The target is the DNA/RNA-binding protein Alba.

Target sequence: MAAKQKGKGSEEKSSSTENMVFVGKKPTMSYVLACVMQLSQGANEVRVVARGRAISKAVDVVEIVRQRFMPDSVKLGEIKIGTEIIGSGDDQRNVSTIEIELKKV

Starting binder: SYAERLLELLESGKREELAEFLKEIQNNPEAVSKLAEELEKFSKEELERQKEKLEEALREFIKMGKYKEAIEVTRILIKFLEFLIEAKEEEENQ

The predicted pose of the binder on its target:
């Protein structure tokens, strides 16, 4: 077997490697702590991602990290908004999405 | 549970084991999220007690001159508990 394939490239996506935090139904502070911990371990950025009603919570998460936990060491990066189609068949719906980047200074 | 393990390690005074646990938490986003959820359920009084124990551990880590990751995580957890305590105080004073 001469395949030199290894876990490089796009084989594994983990939140610590890409440093994504997907905001859902957990308390806001759970996501805040996750962001702060990732940034503390040497990640240069974290992306906070949310859909639909979770978008407001994602903004809350980002602002608490920036204003209360890391006011001098983290800045707001790129913000992307978009639309996803969820569901299947006759139950498909459009849902708004957001991705907010937090960057170490 | 992650919160129970943290409390055990704080009570035990076994700082090397505590430092290893804190480093593990730092590297595990799901564990961090679960720890946060569990701590939010604690009473204000228990959060204050655990914050004091974390402050003791922080002083010891600094005095020992090693465990850089544990120092950093401990500072983060202290600030997190401060936030939770403040939130519970506001509920009491409404």
């Amino acid at each position: 077997m001469a395949a030199k394939q290894k876990g490089k490239g796009s084989e594994e996506k983990s939140s610590s490697t890409e440093n994504m935090v997907f905001v859902g139904k957990k308390p806001t502070m759970s996501y805040v702590l996750a962001c702060v911990m990732q940034l503390s371990q040497g990640a240069n950025e974290v992306r906070v991602v949310a859909r639909g009603r979770a978008i407001s919570k994602a903004v809350d998460v980002v602002e608490i990290v920036r204003q209360r936990f890391m006011p001098d060491s983290v800045k707001l990066g790129e913000i992307k908004i978009g639309t996803e189609i969820i569901g299947s068949g006759d139950d498909q719906r459009n849902v708004s999405t957001i991705e907010i980047e937090l960057k170490k200074v | 549970s992650y919160a129970e393990r943290l409390l055990e390690l704080l009570e035990s005074g076994k700082r090397e084991e505590l430092a290893e646990f804190l480093k593990e938490i730092q590297n595990n986003p799901e564990a961090v999220s679960k720890l946060a959820e569990e701590l939010e359920k604690f009473s204000k009084e228990e959060l204050e007690r655990q914050k004091e124990k974390l402050e003791e551990a922080l002083r010891e880590f600094i005095k020992m001159g090693k465990y850089k990751e544990a120092i950093e995580v401990t500072r983060i957890l202290i600030k997190f508990l401060e936030f939770l305590i403040e939130a519970k105080e506001e509920e009491e004073n409404q």

All structures and binding outcomes here were predicted by computation, not measured.

## Candidate 1: positions 40 and 80

The binder received phenylalanine in place of Glu40 and leucine in place of Phe80. Glu40, on helix 3, had touched the target's Pro27, while Phe80, on helix 5, had covered its Met29, Leu33 and Phe69. The pair was predicted to be a strongly affinity-reducing change and was dropped. Phe40 found no stable partner, Leu80 lost target Leu33, and hydrogen bonds to target Lys26 and Ser40 disappeared, though one formed to Gln41. Neither swap could be blamed alone.

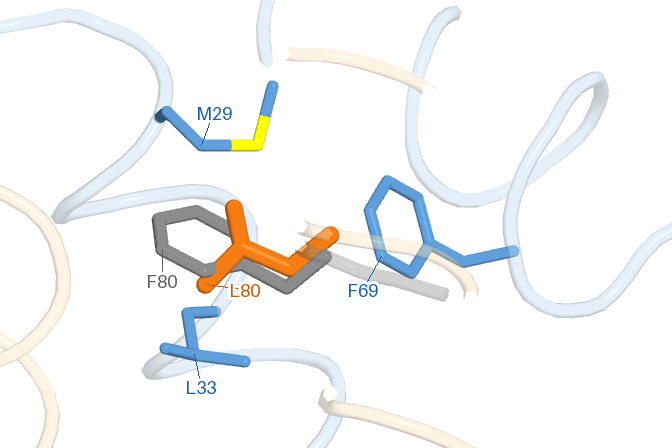
Leucine (orange) in place of Phe80 (gray), with target Met29, Leu33 and Phe69 (blue). The close-ups each come from a single predicted structure, whose polar contacts are dashed; the discussion ignores those that don't recur across predictions.

## Candidate 2: position 83

The swap was valine in place of Phe83, a helix 5 residue lying against the target's Met29 and Arg68. Once it was adopted, the binder was predicted to bind more tightly, and this became the running best. Val83 kept both partners and added target Phe69, although binder Lys79 lost its hydrogen bond to that residue's backbone. The compact side chain may have fitted this patch more easily than a ring.

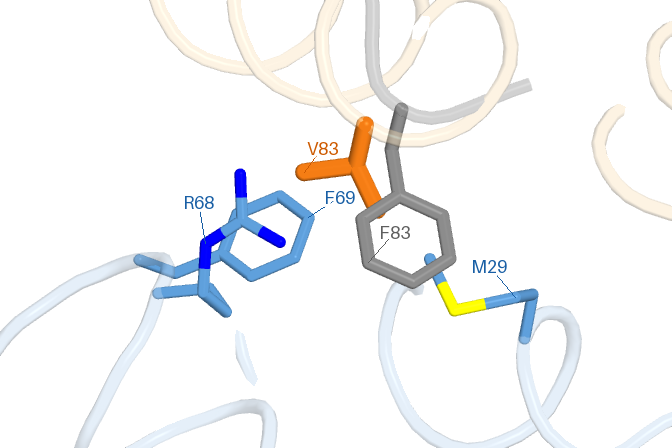
Valine in place of Phe83, with target Met29, Arg68 and Phe69.

## Candidate 3: positions 76 and 83

Helix 5 took leucine in place of both Ile76, which had touched target Val36 and Met37, and Val83, which had touched target Met29, Arg68 and Phe69. Given these swaps, predicted binding dropped sharply, and neither was kept. The binder docked differently, with neither leucine in steady contact. Both sites stayed hydrophobic, so side-chain shape probably mattered at one or both.

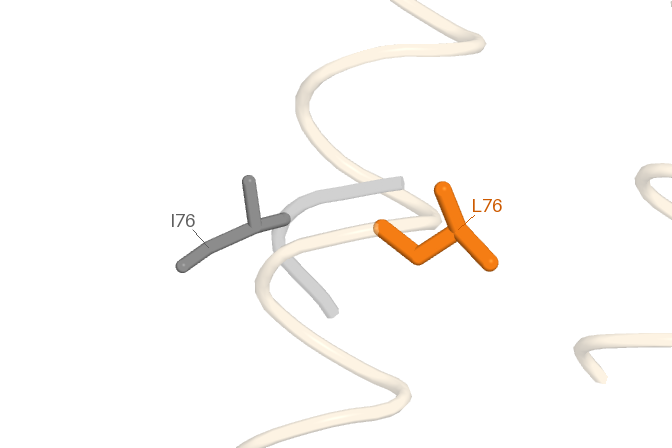
Leucine in place of Ile76, with the old binder laid onto the new pose and no target residue close enough to draw.

## Candidate 4: position 80

Leucine in place of Phe80 was modeled alone, removing the ring that met target Met29, Leu33 and Phe69. It appeared to impair binding in the model, so Phe80 stayed. Leucine reached the same three residues, and binder Asn27 gained a hydrogen bond to target Gln41, so the contacts did not explain the loss.

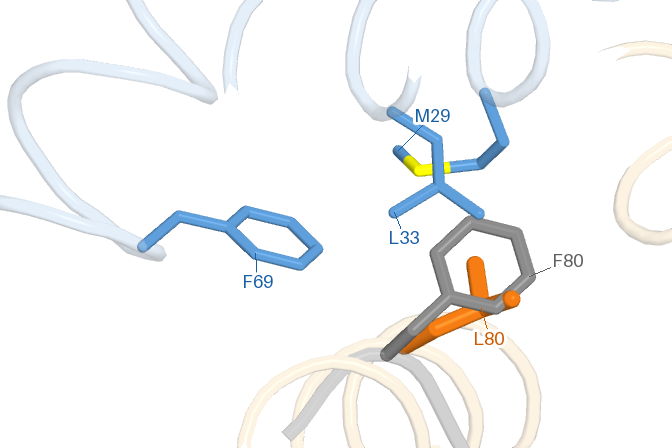
Leucine in place of Phe80, beside target Met29, Leu33 and Phe69.

## Candidate 5: position 40

This candidate put isoleucine in place of Glu40, which in the running best rested against target Met29. With this swap, engagement was expected to be severely impaired, and it was discarded. The pose changed, and Ile40 had no lasting contact. As phenylalanine had found no partner here either, the site may suit a polar side chain better than a hydrophobic one.

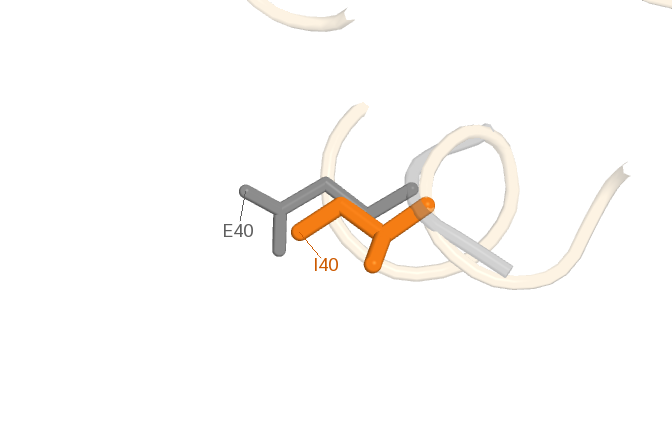
Isoleucine in place of Glu40, with the old binder laid onto the new pose and no target residue in drawing range.

## Candidate 6: position 77

Serine went in place of Leu77, a helix 5 residue touching target Leu33 and Met37. In the modeled complex this was a strongly affinity-reducing change, and the running best stood. Ser77 made no steady contact, probably being too short and polar to cover these hydrophobic side chains.

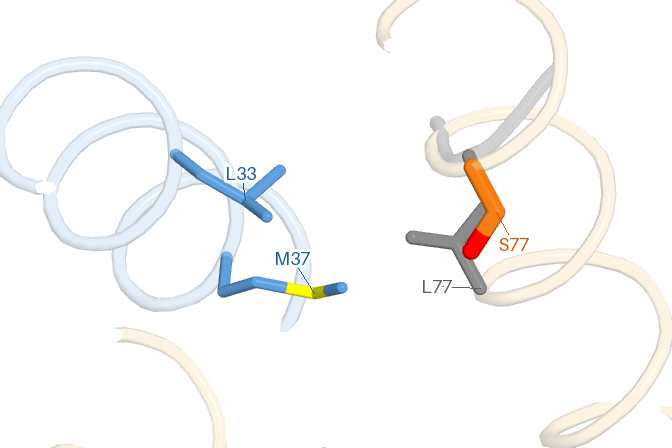
Serine in place of Leu77, with target Leu33 and Met37.

## Candidate 7: positions 76 and 84

The binder took valine in place of both Ile76, which sat against target Val36 and Met37, and Leu84, which grazed target Met29 from further along helix 5. It was then predicted to bind more loosely, and both swaps were dropped. The partners were unchanged. Smaller side chains may have filled the space less well, but their separate effects were unknown.

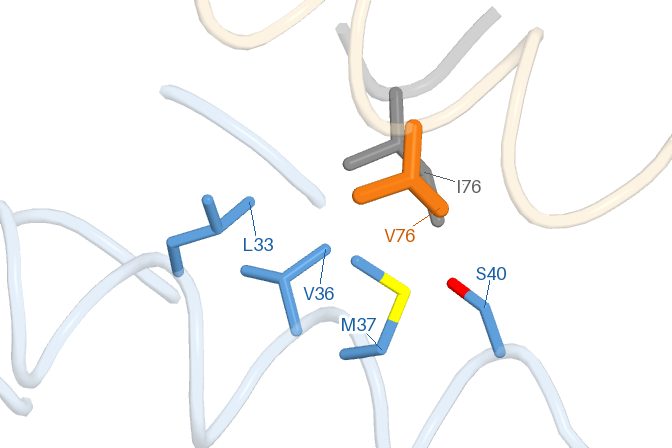
Valine in place of Ile76, with target Leu33, Val36, Met37 and Ser40.

## Candidate 8: positions 33 and 72

The swaps were isoleucine in place of Ser33 on helix 3 and arginine in place of Glu72 on helix 5. Ser33 had hydrogen-bonded to target Lys26 and Ser30, while Glu72 had only brushed target Ser40. Given the pair, predicted binding rose, and both joined Val83 in the running best.

Ile33 traded those hydrogen bonds for packing against target Lys26, Ser30, Tyr31 and Ala34. Arg72 lay along target Ser40 and Gln41 and donated a hydrogen bond to the backbone of Ser40. Binder Glu37 also gained a backbone hydrogen bond with target Ser30, and binder Leu84 settled onto target Met29. Broader nonpolar contact and arginine's reach could each have helped, but neither swap was tested alone.

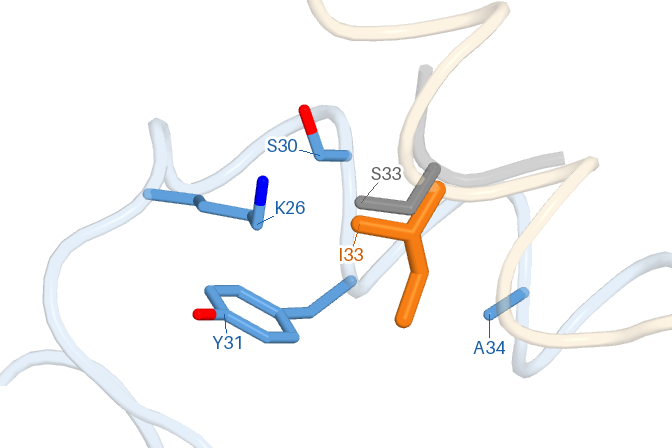
Isoleucine in place of Ser33, with target Lys26, Ser30, Tyr31 and Ala34.

## Candidate 9: positions 80 and 84

This model had methionine in place of Phe80 and tyrosine in place of Leu84. Both old residues had touched the target's Met29, and Phe80 also its Leu33 and Phe69. The pair appeared to impair predicted binding greatly and was set aside. The new side chains kept those partners, but binder Val32 and Ile33 lost target Ala34, and Ile33 also lost target Tyr31. Repacking on helix 5 may have disturbed the seating of helix 3.

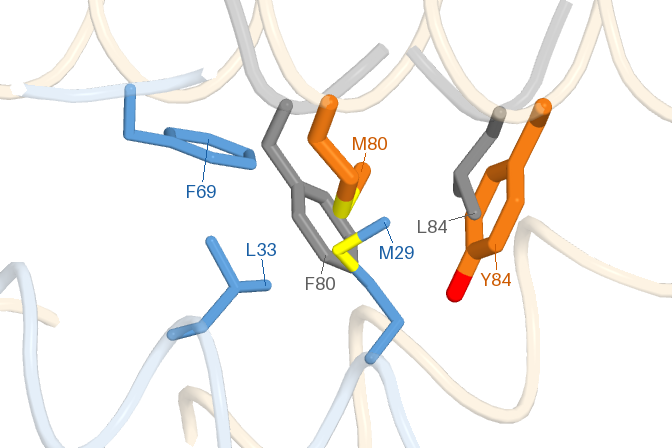
Methionine in place of Phe80 and tyrosine in place of Leu84, with target Met29, Leu33 and Phe69.

## Candidate 10: position 32

Helix 3 received serine in place of Val32, which had contacted target Leu33, Ala34 and Met37. Engagement was expected to be preserved, and the running best was unchanged. Ser32 kept only target Leu33, but binder Gln26, Pro29 and Leu77 gained contacts with target Ser40, Gln38 and Leu33, respectively, perhaps offsetting the loss.

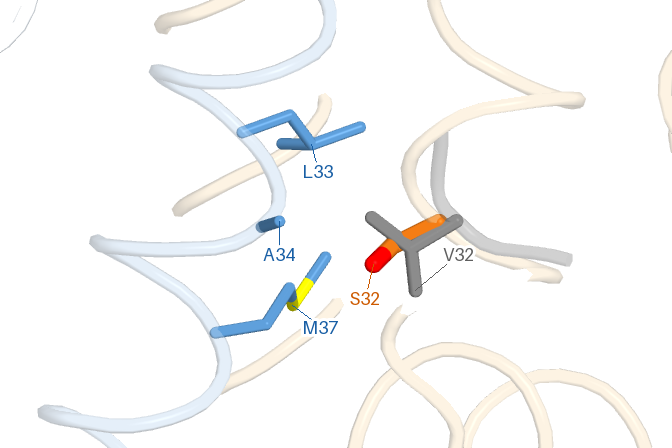
Serine in place of Val32, with target Leu33, Ala34 and Met37.

## Candidate 11: position 80

Leucine in place of Phe80 returned, now alongside Ile33 and Arg72, again replacing the ring against target Met29, Leu33 and Phe69. This time it was computed to be roughly affinity-neutral, and it was not adopted. Leu80 held all three partners while other contacts shifted: binder Leu77 lost target Met37, for example, and binder Lys79 approached the similarly charged target Arg68. The cost of losing the ring seemed to depend on the rest of the binder.

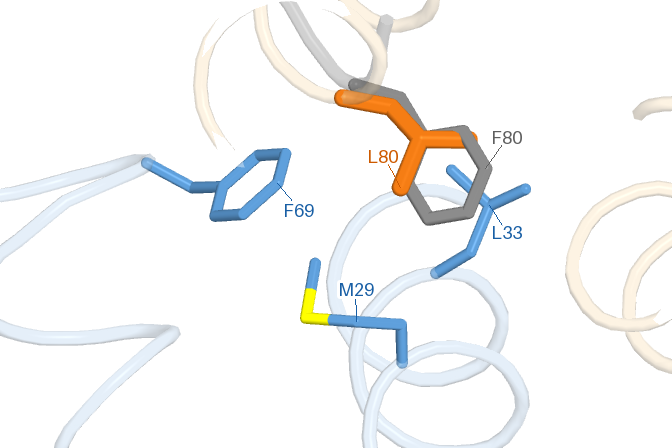
Leucine in place of Phe80, among target Met29, Leu33 and Phe69.

## Candidate 12: positions 63 and 73

Arginine went in place of Lys63, on helix 4 with no stable target contact, and isoleucine in place of Val73, on helix 5 against target Met37. With both, the binder was predicted to bind about as before, and neither was carried forward. Arg63 stayed unengaged and Ile73 met only the same methionine, so its extra carbon apparently added little.

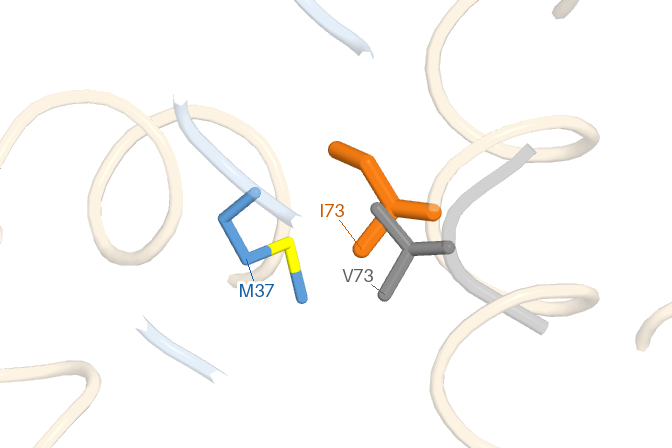
Isoleucine in place of Val73, with target Met37.

## Candidate 13: position 23

The swap was valine in place of Lys23, a helix 2 residue without a regular target partner. Predicted binding stayed about level, and lysine was retained. Val23 also lay outside the interface, which probably explained the tolerance. Binder Lys79 lost a hydrogen bond to the backbone of target Arg68 at no evident cost.

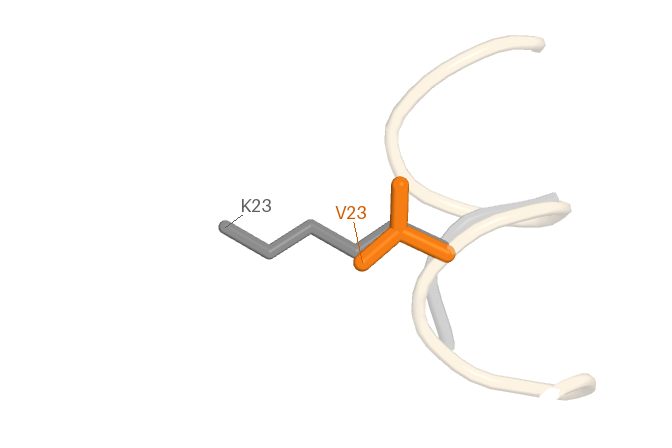
Valine in place of Lys23, with no target residue near enough to show.

## Candidate 14: position 36

Glutamate was modeled in place of Ala36, which sat on helix 3 against target Ser30 and Leu33. It appeared to impair computed binding severely, so alanine stayed. Glu36 added packing against target Met29 and hydrogen bonds to target Ser30, but binder Leu84 and Glu37 lost their respective contacts with those residues. Fitting a long, charged side chain into a methyl group's space probably cost more than the new bonds repaid.

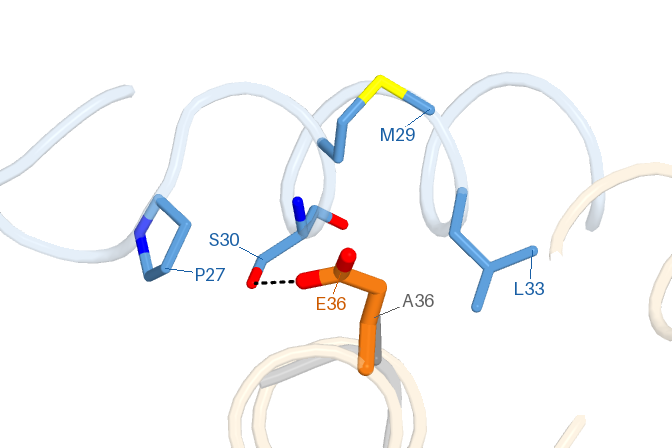
Glutamate in place of Ala36, with target Pro27, Met29, Ser30 and Leu33.

## Candidate 15: position 27

Helix 2 took glycine in place of Asn27, which only skimmed target Gln41. The model suggested that engagement would be preserved, and the running best stood. Gly27 made the same marginal contact, so the asparagine side chain had probably contributed little.

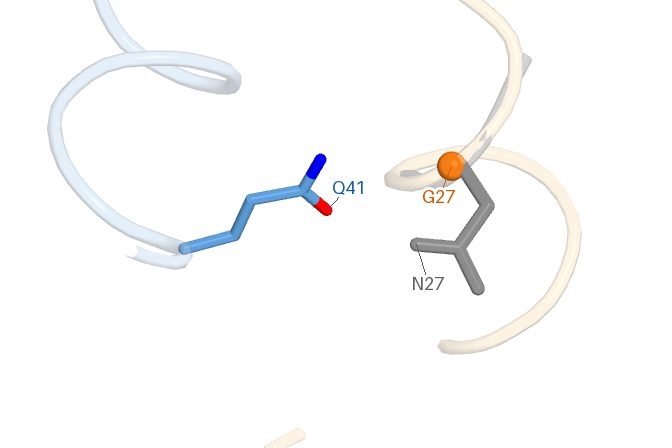
Glycine in place of Asn27, with target Gln41.

## Candidate 16: positions 27 and 80

This candidate combined glycine in place of Asn27, at the fringe of target Gln41, with leucine in place of Phe80, against target Met29, Leu33 and Phe69. The combination was predicted to be about affinity-neutral and was not kept. Both positions retained their partners, and binder Leu77 and Lys79 changed contacts as in candidate 11. The two swaps, each tolerated alone in this running best, seemed to act independently.

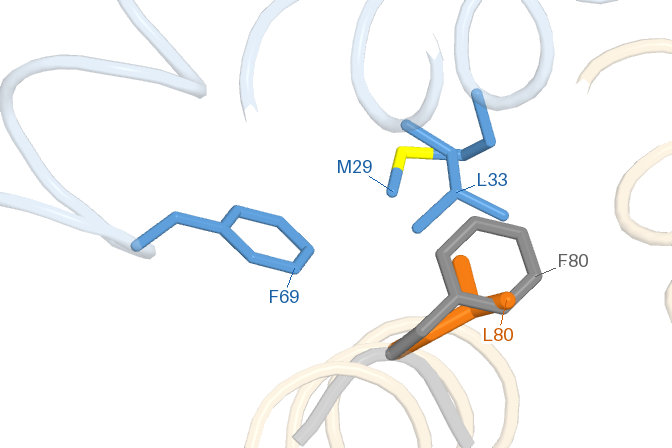
Leucine in place of Phe80, next to target Met29, Leu33 and Phe69.

## Candidate 17: positions 36 and 77

The binder received leucine in place of Ala36, which touched target Ser30 and Leu33, and arginine in place of Leu77, which touched target Met37. It was then predicted to bind far more loosely, and the pair was rejected. No reliable pose emerged, so contacts could not be assigned. Crowding at position 36 or a charge at hydrophobic position 77 would each fit the earlier single swaps.

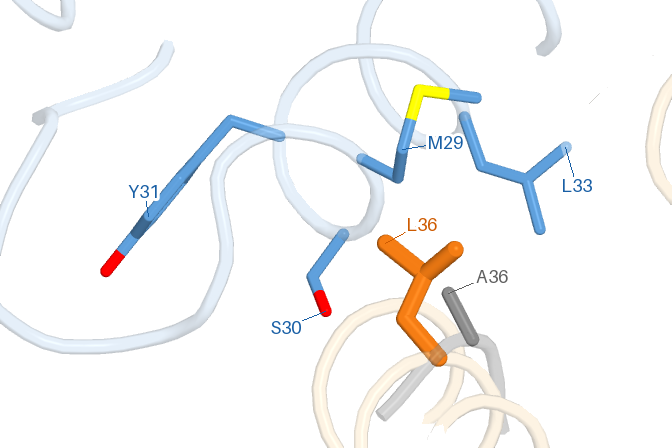
Leucine in place of Ala36, with the variant laid onto the earlier design's pose beside target Met29, Ser30, Tyr31 and Leu33.

## Candidate 18: positions 27 and 32

Glycine in place of Asn27, which grazed target Gln41, was paired with serine in place of Val32, which met target Leu33, Ala34 and Met37. Given both, predicted binding stayed roughly level, and neither was adopted. Gly27 remained marginal and Ser32 lost target Met37. Binder Gln26 picked up that methionine and a hydrogen bond to target Ser40, and binder Pro29 reached target Gln38, possibly compensating.

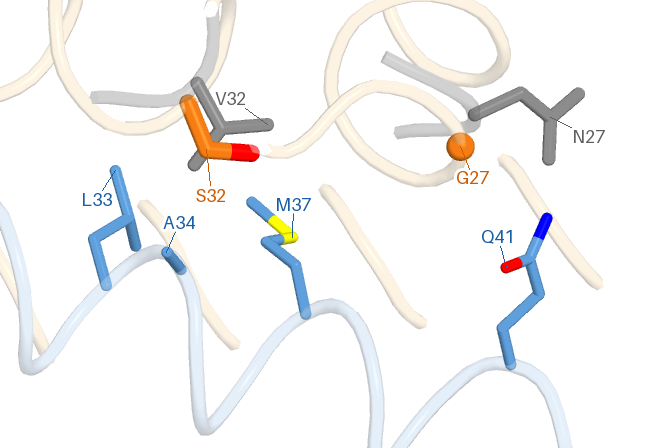
Serine in place of Val32 and glycine in place of Asn27, with target Leu33, Ala34, Met37 and Gln41.

## The best design

Candidate 8 was best overall, carrying isoleucine in place of Ser33, arginine in place of Glu72 and valine in place of Phe83. It was predicted to bind far better than the starting binder, with a confidently modeled interface.

Final sequence: SYAERLLELLESGKREELAEFLKEIQNNPEAVIKLAEELEKFSKEELERQKEKLEEALREFIKMGKYKEAIRVTRILIKFLEVLIEAKEEEENQ

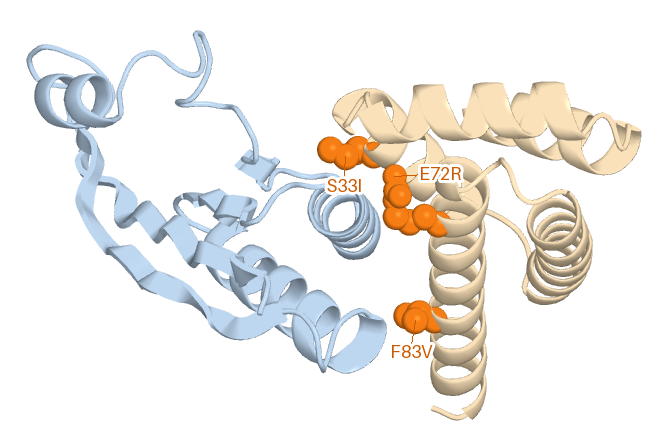
The whole final complex, with the target in pale blue, the binder in pale orange and the side chains that differ from the start as orange spheres.

## What Alba wants from a binder

The predictions favored hydrophobic cover over the target's Met29, Leu33, Val36, Met37 and Phe69, supplied mainly by the binder's Ile76, Leu77, Phe80, Val83 and Leu84. Valine outperformed phenylalanine at position 83. Phenylalanine was the safest choice at 80, where leucine was tolerated only with Ile33 and Arg72 present. Helix 3 did best with a small alanine at 36 and a polar glutamate at 40.

Around that core, the models favored binder Ile33 and Arg72 as a pair, one packing near target Tyr31 and the other hydrogen-bonding to target Ser40. Salt bridges joined binder Glu37 to target Lys26 and binder Glu86 to target Arg68, though neither was tested by a swap. Binder positions 23, 27, 32, 63 and 73 tolerated the swaps tried.

The predictions argued against a long, charged residue at binder position 36, a small polar one at 77 and hydrophobic ones at 40. Paired swaps also suggested caution with bulk at 36, charge at 77 and even conservative reshaping at 76, 83 and 84.